Substitutions in a nanobody directed at Microviridae VP5

The target is VP5, a protein from the Microviridae, a family of small single-stranded DNA phages. The site considered here comprises two helical stretches, Phe43 to Asp48 and Thr77 to Asn85, together with the loop residues Thr38, Asp39, Lys87 and Glu88. All structures and outcomes are computed, and none reflects a measured affinity.

The target sequence, which may be one domain of the protein, is: MILNIYAIRDTKSGYMNPTFELNDAVAMRNFQYACQQTDSMLFACASDFELYQIGWYNTETGSIEDGIPHRFLCSGTDAVMAELNKKE

The starting binder, a nanobody of 122 residues, is: QVQLVESGGGLVQAGGSLRLSCAASGLTLSSRLSGWFRQAPGKEREFVAAIAINGGPLYADSVKGRFTISRDNSKNTQYLQMNSLKPEDTAVYYCAAVALGGRGGGRLFDYWGQGTQVTVSS

Numbering runs sequentially along each chain. Each round alters the baseline, meaning the best design so far, and is compared with it. The first baseline is the starting design, which cannot be placed reliably on VP5.

In round 1, the Ile53→Gln variant is predicted to keep the affinity of the baseline. A branched hydrocarbon in the binder's CDR2 loop becomes a polar amide, but neither design has a dependable position on the target, so there are no contacts to compare.

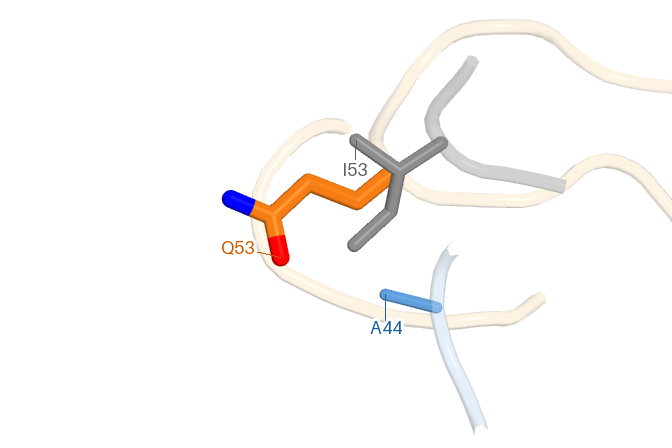
Ile53→Gln beside target Ala44, with the old side chain gray, the new one orange and target residues blue, as in all close-ups. These views use one predicted model apiece and draw its polar contacts as dashes; the text counts only contacts that most of the models share.

In round 2, the Leu100→Ile variant shows essentially unchanged predicted binding. The substitution moves a branch point in a CDR3 side chain while preserving its size and hydrophobicity, and the placement stays uncertain.

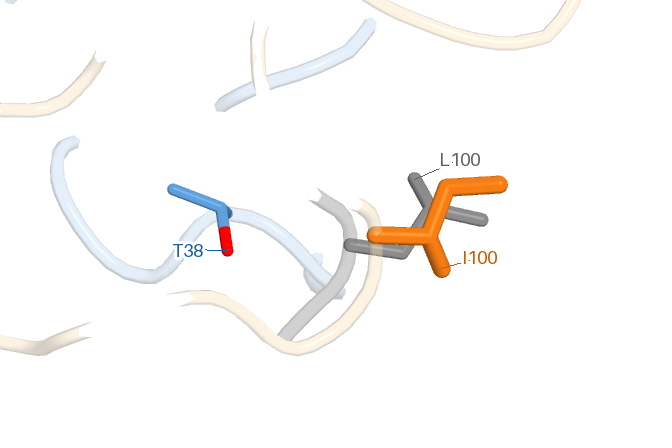
Leu100→Ile with target Thr38.

In round 3, the Phe109→Ile variant is expected to bind less tightly than the baseline. CDR3 gives up a broad aromatic ring for a smaller aliphatic group. The ring may be useful, although no trustworthy structure shows why.

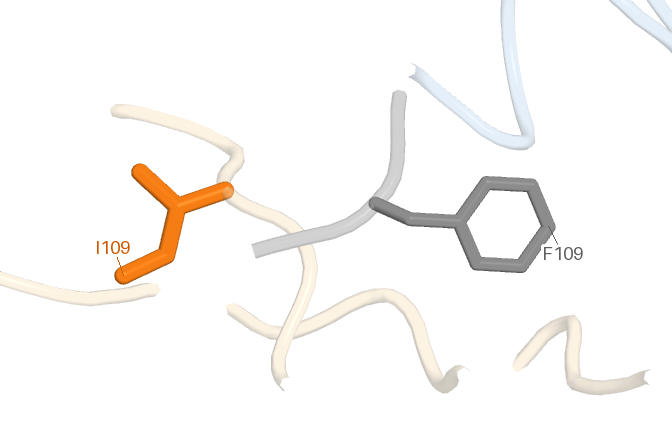
Phe109→Ile, with the old binder laid onto the new pose and no target residue near enough to draw.

Round 4 changes the binder by Gly101→His/Phe109→Ile, and the predicted result is impairment. Adding histidine at a flexible CDR3 position does not rescue the isoleucine variant, and there is still no settled interface to interpret.

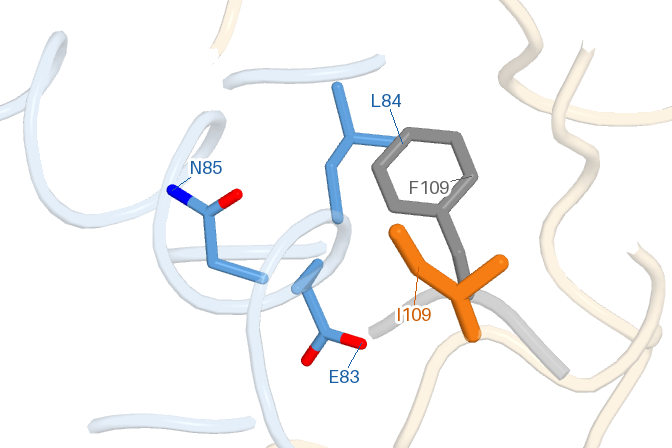
Phe109→Ile near target Glu83, Leu84 and Asn85, with the old binder laid onto the new pose.

In round 5, the Gly106→Met variant is predicted to retain about the baseline's affinity. Methionine adds a long, pliable hydrophobic side chain to CDR3, yet the binder remains without a defined docking position.

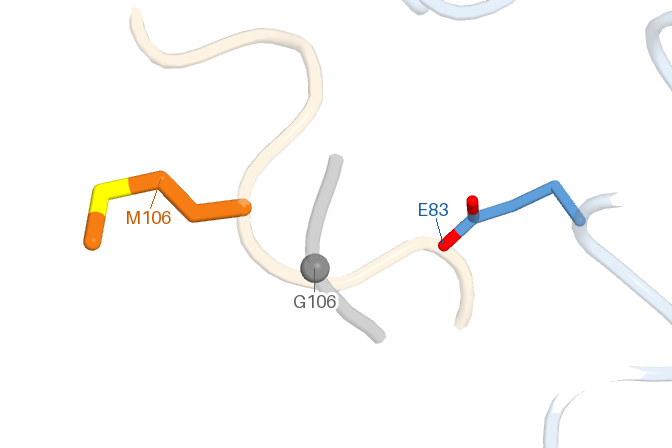
Gly106→Met with target Glu83.

In round 6, the Gly101→Leu/Arg107→His/Phe109→Leu variant shows poorer computed binding. Contacts again cannot explain the result. Like the other two unfavorable variants so far, this one lacks the ring at binder position 109, which suggests a common cause. The starting design remains the baseline.

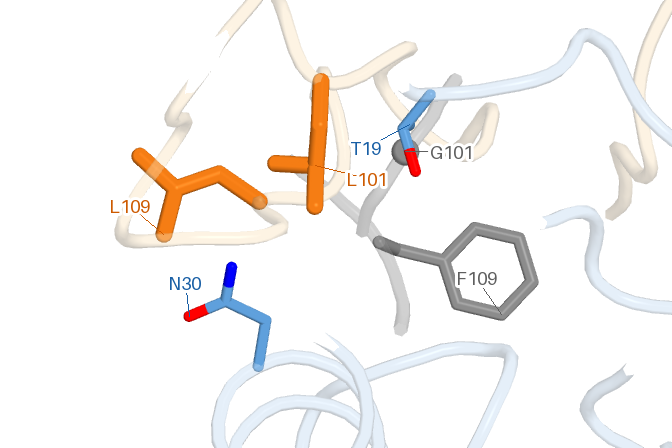
Phe109→Leu and Gly101→Leu with target Thr19 and Asn30, the old binder laid onto the new pose.

In round 7, the Ala52→Leu/Ala99→Asp/Gly101→Arg variant should, by prediction, bind far more tightly than the baseline. A defined interface now emerges, with Leu52 of CDR2 resting against target Ala46 and Ser47. Leucine reaches further than alanine and plausibly fills the space beside these small residues. Asp99 and Arg101 in CDR3 make no persistent target contact, though they may shape the loop, so no single substitution can take the credit. All three are carried forward.

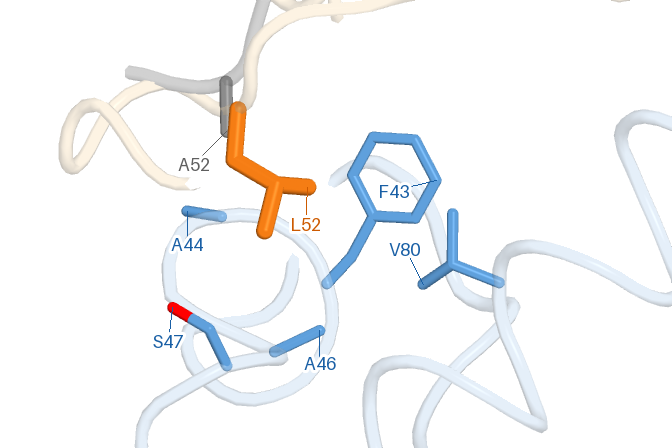
Ala52→Leu among target Phe43, Ala44, Ala46, Ser47 and Val80.

Round 8 changes the binder by Gly56→Ser, with no net effect on predicted binding. The CDR2 glycine only grazes target Ser47, whereas serine forms a hydrogen bond with it. However, binder Leu52 loses its packing against the same residue, and the two effects may cancel. Gly56 is retained.

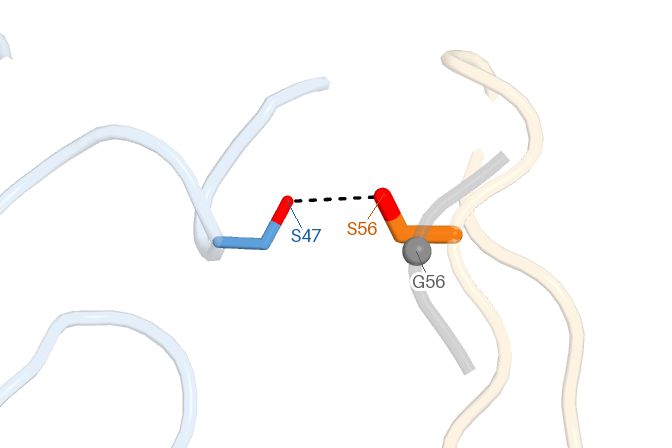
Gly56→Ser with target Ser47.

In round 9, the Asn54→Asp/Arg101→Gly variant is predicted to lose much of its affinity. Asn54 in CDR2 forms a main-chain hydrogen bond with target Ala44, lies against Cys45 and hydrogen-bonds to Ser47 and Asp48. Aspartate keeps only a marginal contact with Ser47. The packing of binder Leu52 also disappears, as does the main-chain bond from binder Ile53 to Ala44. A likely reason is that aspartate lacks the amide donor and brings a negative charge close to target Asp48. Position 101 has no lasting contact in either form, but its reversion may contribute indirectly.

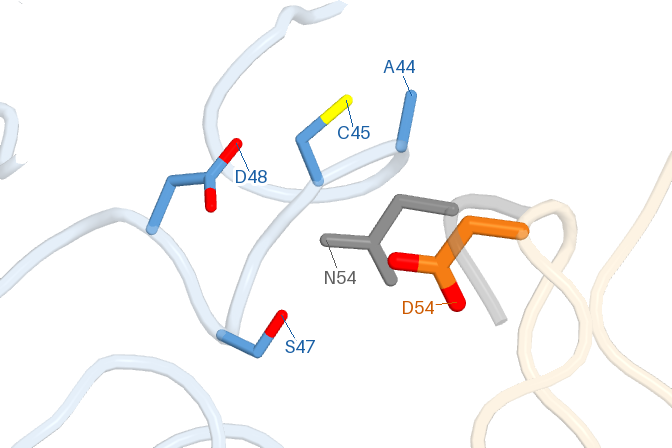
Asn54→Asp with target Ala44, Cys45, Ser47 and Asp48.

In round 10, the Leu52→Ile/Arg101→Pro/Arg107→Tyr variant shows much poorer predicted binding. In the baseline, Leu52 meets target Ala46 and Ser47, Arg107 brushes Glu88, and Arg101 has no regular partner. The variant can no longer be positioned reliably. Isoleucine's earlier branch could spoil the CDR2 fit, or proline could distort CDR3, but these effects cannot be separated from the loss of the arginines.

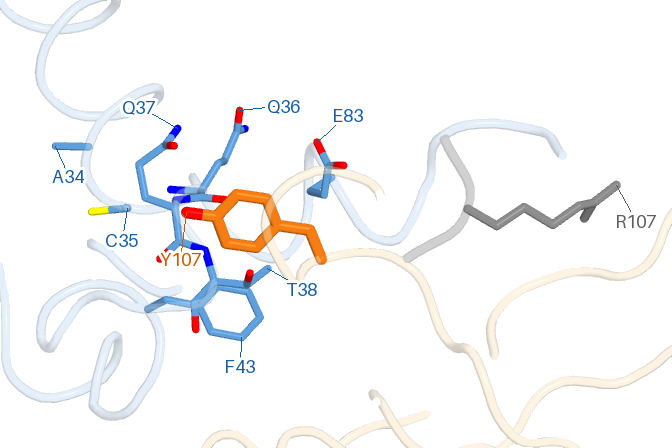
Arg107→Tyr near target Gln37, Thr38, Phe43 and Glu83, with the variant laid onto the earlier design's pose.

In round 11, the Phe109→Asp variant is expected to bind far less tightly than the baseline. Binder Phe109 lies against target Leu84, and with aspartate the binding mode dissolves. A carboxylate is costly to bury beside a hydrocarbon and offers little surface in return. Since isoleucine was also unfavorable in round 3, the size or flatness of the ring probably matters as well as its hydrophobicity.

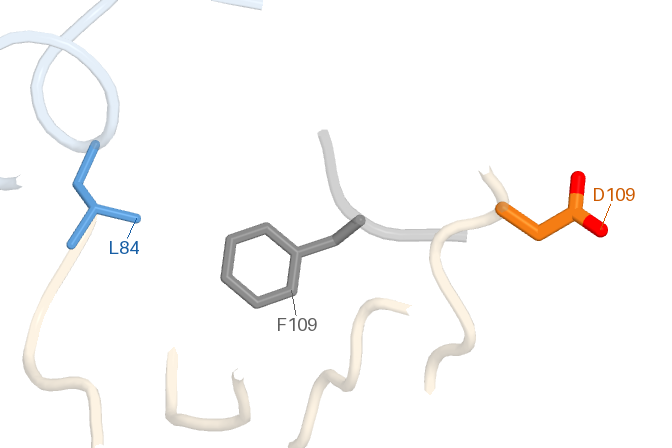
Phe109→Asp with target Leu84, the variant laid onto the earlier design's pose.

Round 12 changes the binder by Leu33→Glu/Leu100→Val/Arg107→Lys, and severe impairment is predicted. Leu33 in CDR1 sits against target Phe43, while Leu100 and Arg107 only skim Thr38 and Glu88, respectively. The variant has no well-defined placement. Putting a charge against the phenyl ring is the likeliest cause, since the other two substitutions are conservative, but it is not tested alone.

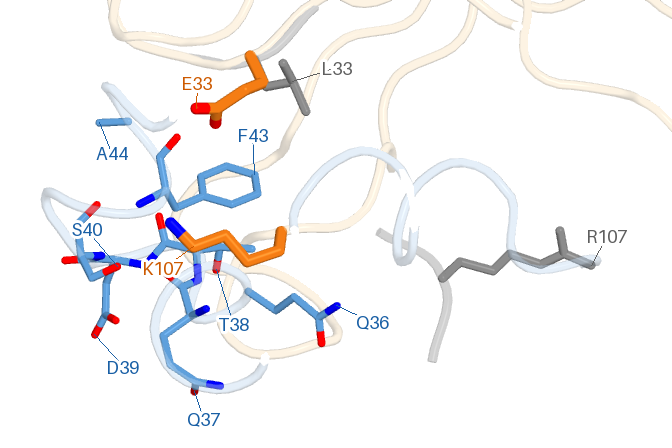
Arg107→Lys and Leu33→Glu near target Thr38, Asp39, Phe43 and Ala44, with the variant laid onto the earlier design's pose.

In round 13, the Ile53→Gln variant is predicted to gain affinity for the target. Glutamine preserves the packing against target Ala44 but loses the main-chain hydrogen bond to it, while binder Leu108 gains a contact with target Glu83. These changes do not clearly account for the gain. The same substitution was neutral in round 1, so its value seems to depend on an established interface. This variant becomes the baseline.

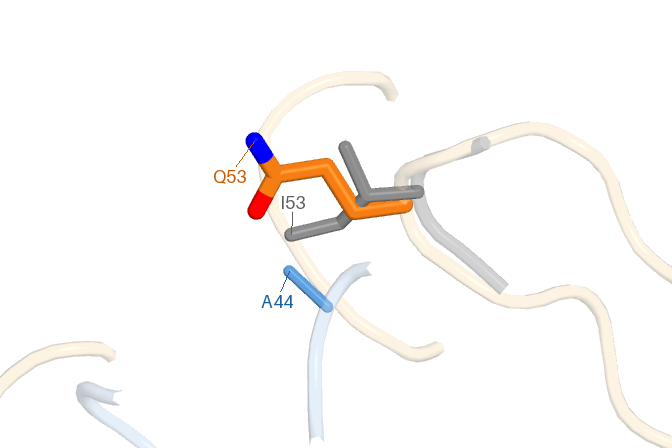
Ile53→Gln with target Ala44.

In round 14, the Gly56→Ser variant shows largely unchanged modelled binding. Serine again turns a slight contact with target Ser47 into a hydrogen bond, and this time binder Leu58 loses contact with target Leu84. On two baselines, then, the new bond comes with lost packing, which may be why it brings no benefit. Glycine stays.

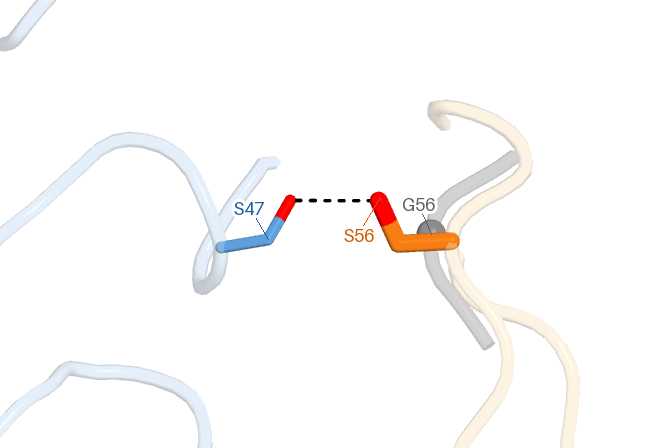
Gly56→Ser beside target Ser47.

In round 15, the Leu108→Val/Phe109→Ser variant is expected to bind much less tightly than the baseline. Leu108 contacts target Phe43 and Glu83, and Phe109 covers Leu84, so this CDR3 pair bridges both helical stretches. With both side chains shortened, the binder has no dependable position. Lost hydrophobic surface is a reasonable explanation and agrees with earlier results at position 109, although the share due to valine is unknown.

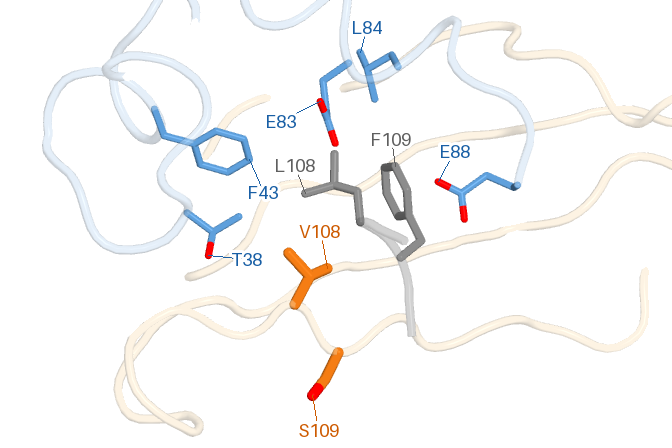
Leu108→Val/Phe109→Ser with target Phe43, Glu83 and Leu84, the variant laid onto the earlier design's pose.

Round 16 changes the binder by Leu58→Tyr/Arg107→Glu, and the calculation indicates strong impairment. Leu58 in CDR2 nestles among target Thr77, Val80, Met81 and Leu84, a largely nonpolar helix face, while Arg107 lightly touches Glu88. The variant's placement is uncertain. Tyrosine may be too bulky for that face, and glutamate may be repelled by Glu88.

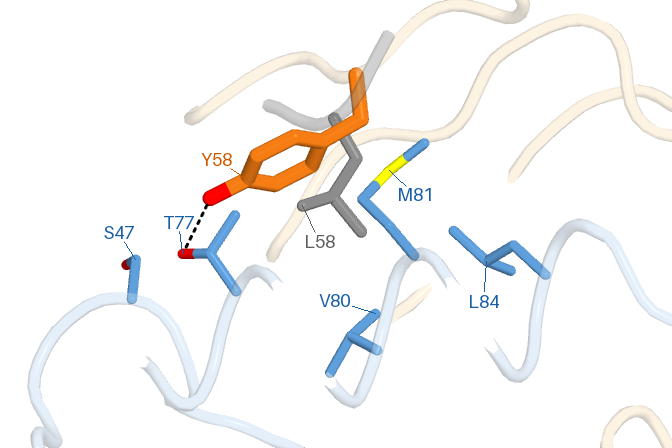
Leu58→Tyr with target Ser47, Thr77, Val80, Met81 and Leu84.

In round 17, the Leu52→Arg/Asp99→Ala variant is predicted to suffer a large loss of affinity. The binder adopts a different pose. In place of leucine's contacts with target Ala46 and Ser47, Arg52 lies against Asp10 and Lys12 and forms salt bridges with Asp10 and Asp48. Ala99 makes a main-chain hydrogen bond to target Asn17, where Asp99 had no stable partner. These new polar contacts apparently cannot compensate for abandoning the earlier fit.

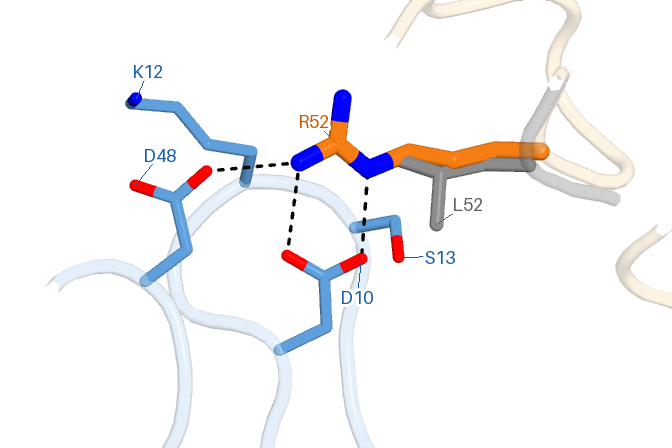
Leu52→Arg with target Asp10, Lys12, Ser13 and Asp48, the old binder laid onto the new pose.

In round 18, the Leu58→Phe/Val98→Gln variant shows far poorer predicted binding. It replaces both the leucine on the target's Thr77 to Leu84 helix face and the CDR3 valine resting on target Thr38, and no clear binding mode survives. Both aromatic residues tried at position 58 thus accompany large losses, suggesting a limit on size or shape. Each comes with a second substitution, however, and here a longer, polar glutamine could itself disrupt the packing.

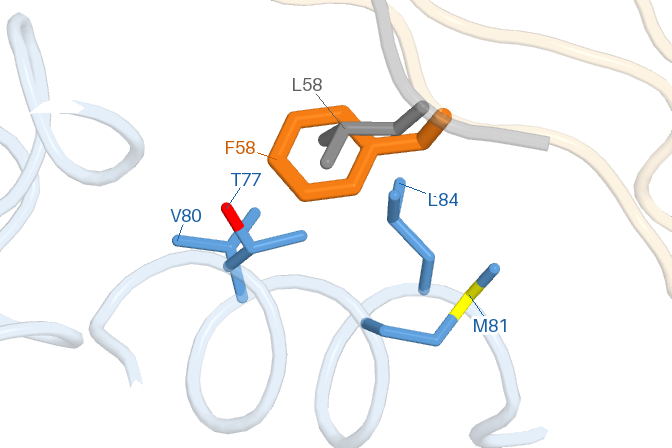
Leu58→Phe with target Thr77, Val80, Met81 and Leu84.

In round 19, the Ser31→Glu/Leu100→Pro variant is expected to bind more tightly than the baseline. Leu100 has no sustained contact in this baseline, whereas the main chain of Pro100 hydrogen-bonds to target Thr38 and to the main chain of Asp39. Proline has no amide hydrogen, so it presumably holds CDR3 in a shape that presents its carbonyl. Binder Gln53 also gains the main-chain bond to target Ala44. Position 31 in CDR1 has no steady contact before or after, but an indirect contribution cannot be excluded. Both substitutions are kept.

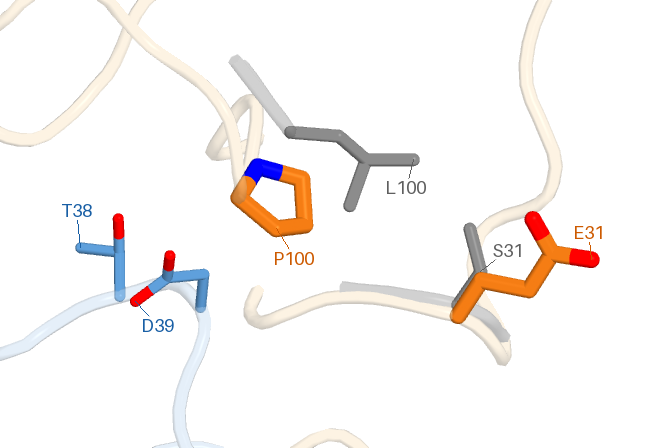
Leu100→Pro and Ser31→Glu with target Thr38 and Asp39.

The round 19 variant is the best design overall, with a confidently modelled interface and far better predicted binding than the start. It carries Ser31→Glu/Ala52→Leu/Ile53→Gln/Ala99→Asp/Leu100→Pro/Gly101→Arg.

Its sequence is: QVQLVESGGGLVQAGGSLRLSCAASGLTLSERLSGWFRQAPGKEREFVAAILQNGGPLYADSVKGRFTISRDNSKNTQYLQMNSLKPEDTAVYYCAAVDPRGRGGGRLFDYWGQGTQVTVSS

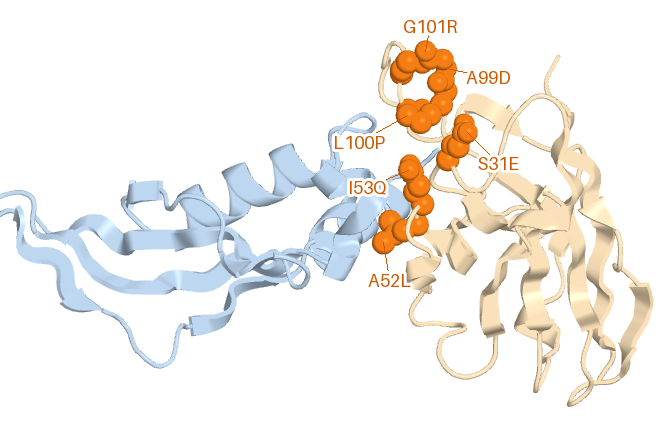
The whole final complex, with the target pale blue, the binder pale orange and side chains that differ from the start as orange spheres.

The predictions favor a binder that covers the target's hydrophobic residues with closely fitting nonpolar side chains. Target Phe43 is met by Leu33 and Leu108, and the helix face from Thr77 to Leu84 by Leu58. Phe109 covers target Leu84, and single substitutions support keeping its ring. The binder's framework extends this surface, with Phe47 on target Met81 and Leu84, Phe37 and Trp112 against Glu88, and Glu44 in a salt bridge with Lys87, although none of these positions is varied.

Along target Ala44 to Asp48, the predictions favor leucine at binder position 52, glutamine at 53 and the neutral amide of asparagine at 54. At the Thr38 and Asp39 loop, they favor Val98 for packing and Pro100 for main-chain hydrogen bonds. They argue against smaller or charged residues at 109 and, less certainly because the substitutions come in combination, against acids at 33 or 54, isoleucine or arginine at 52, and aromatic rings at 58. Added hydrogen bonds or salt bridges bring no predicted advantage in these rounds when existing packing is lost with them.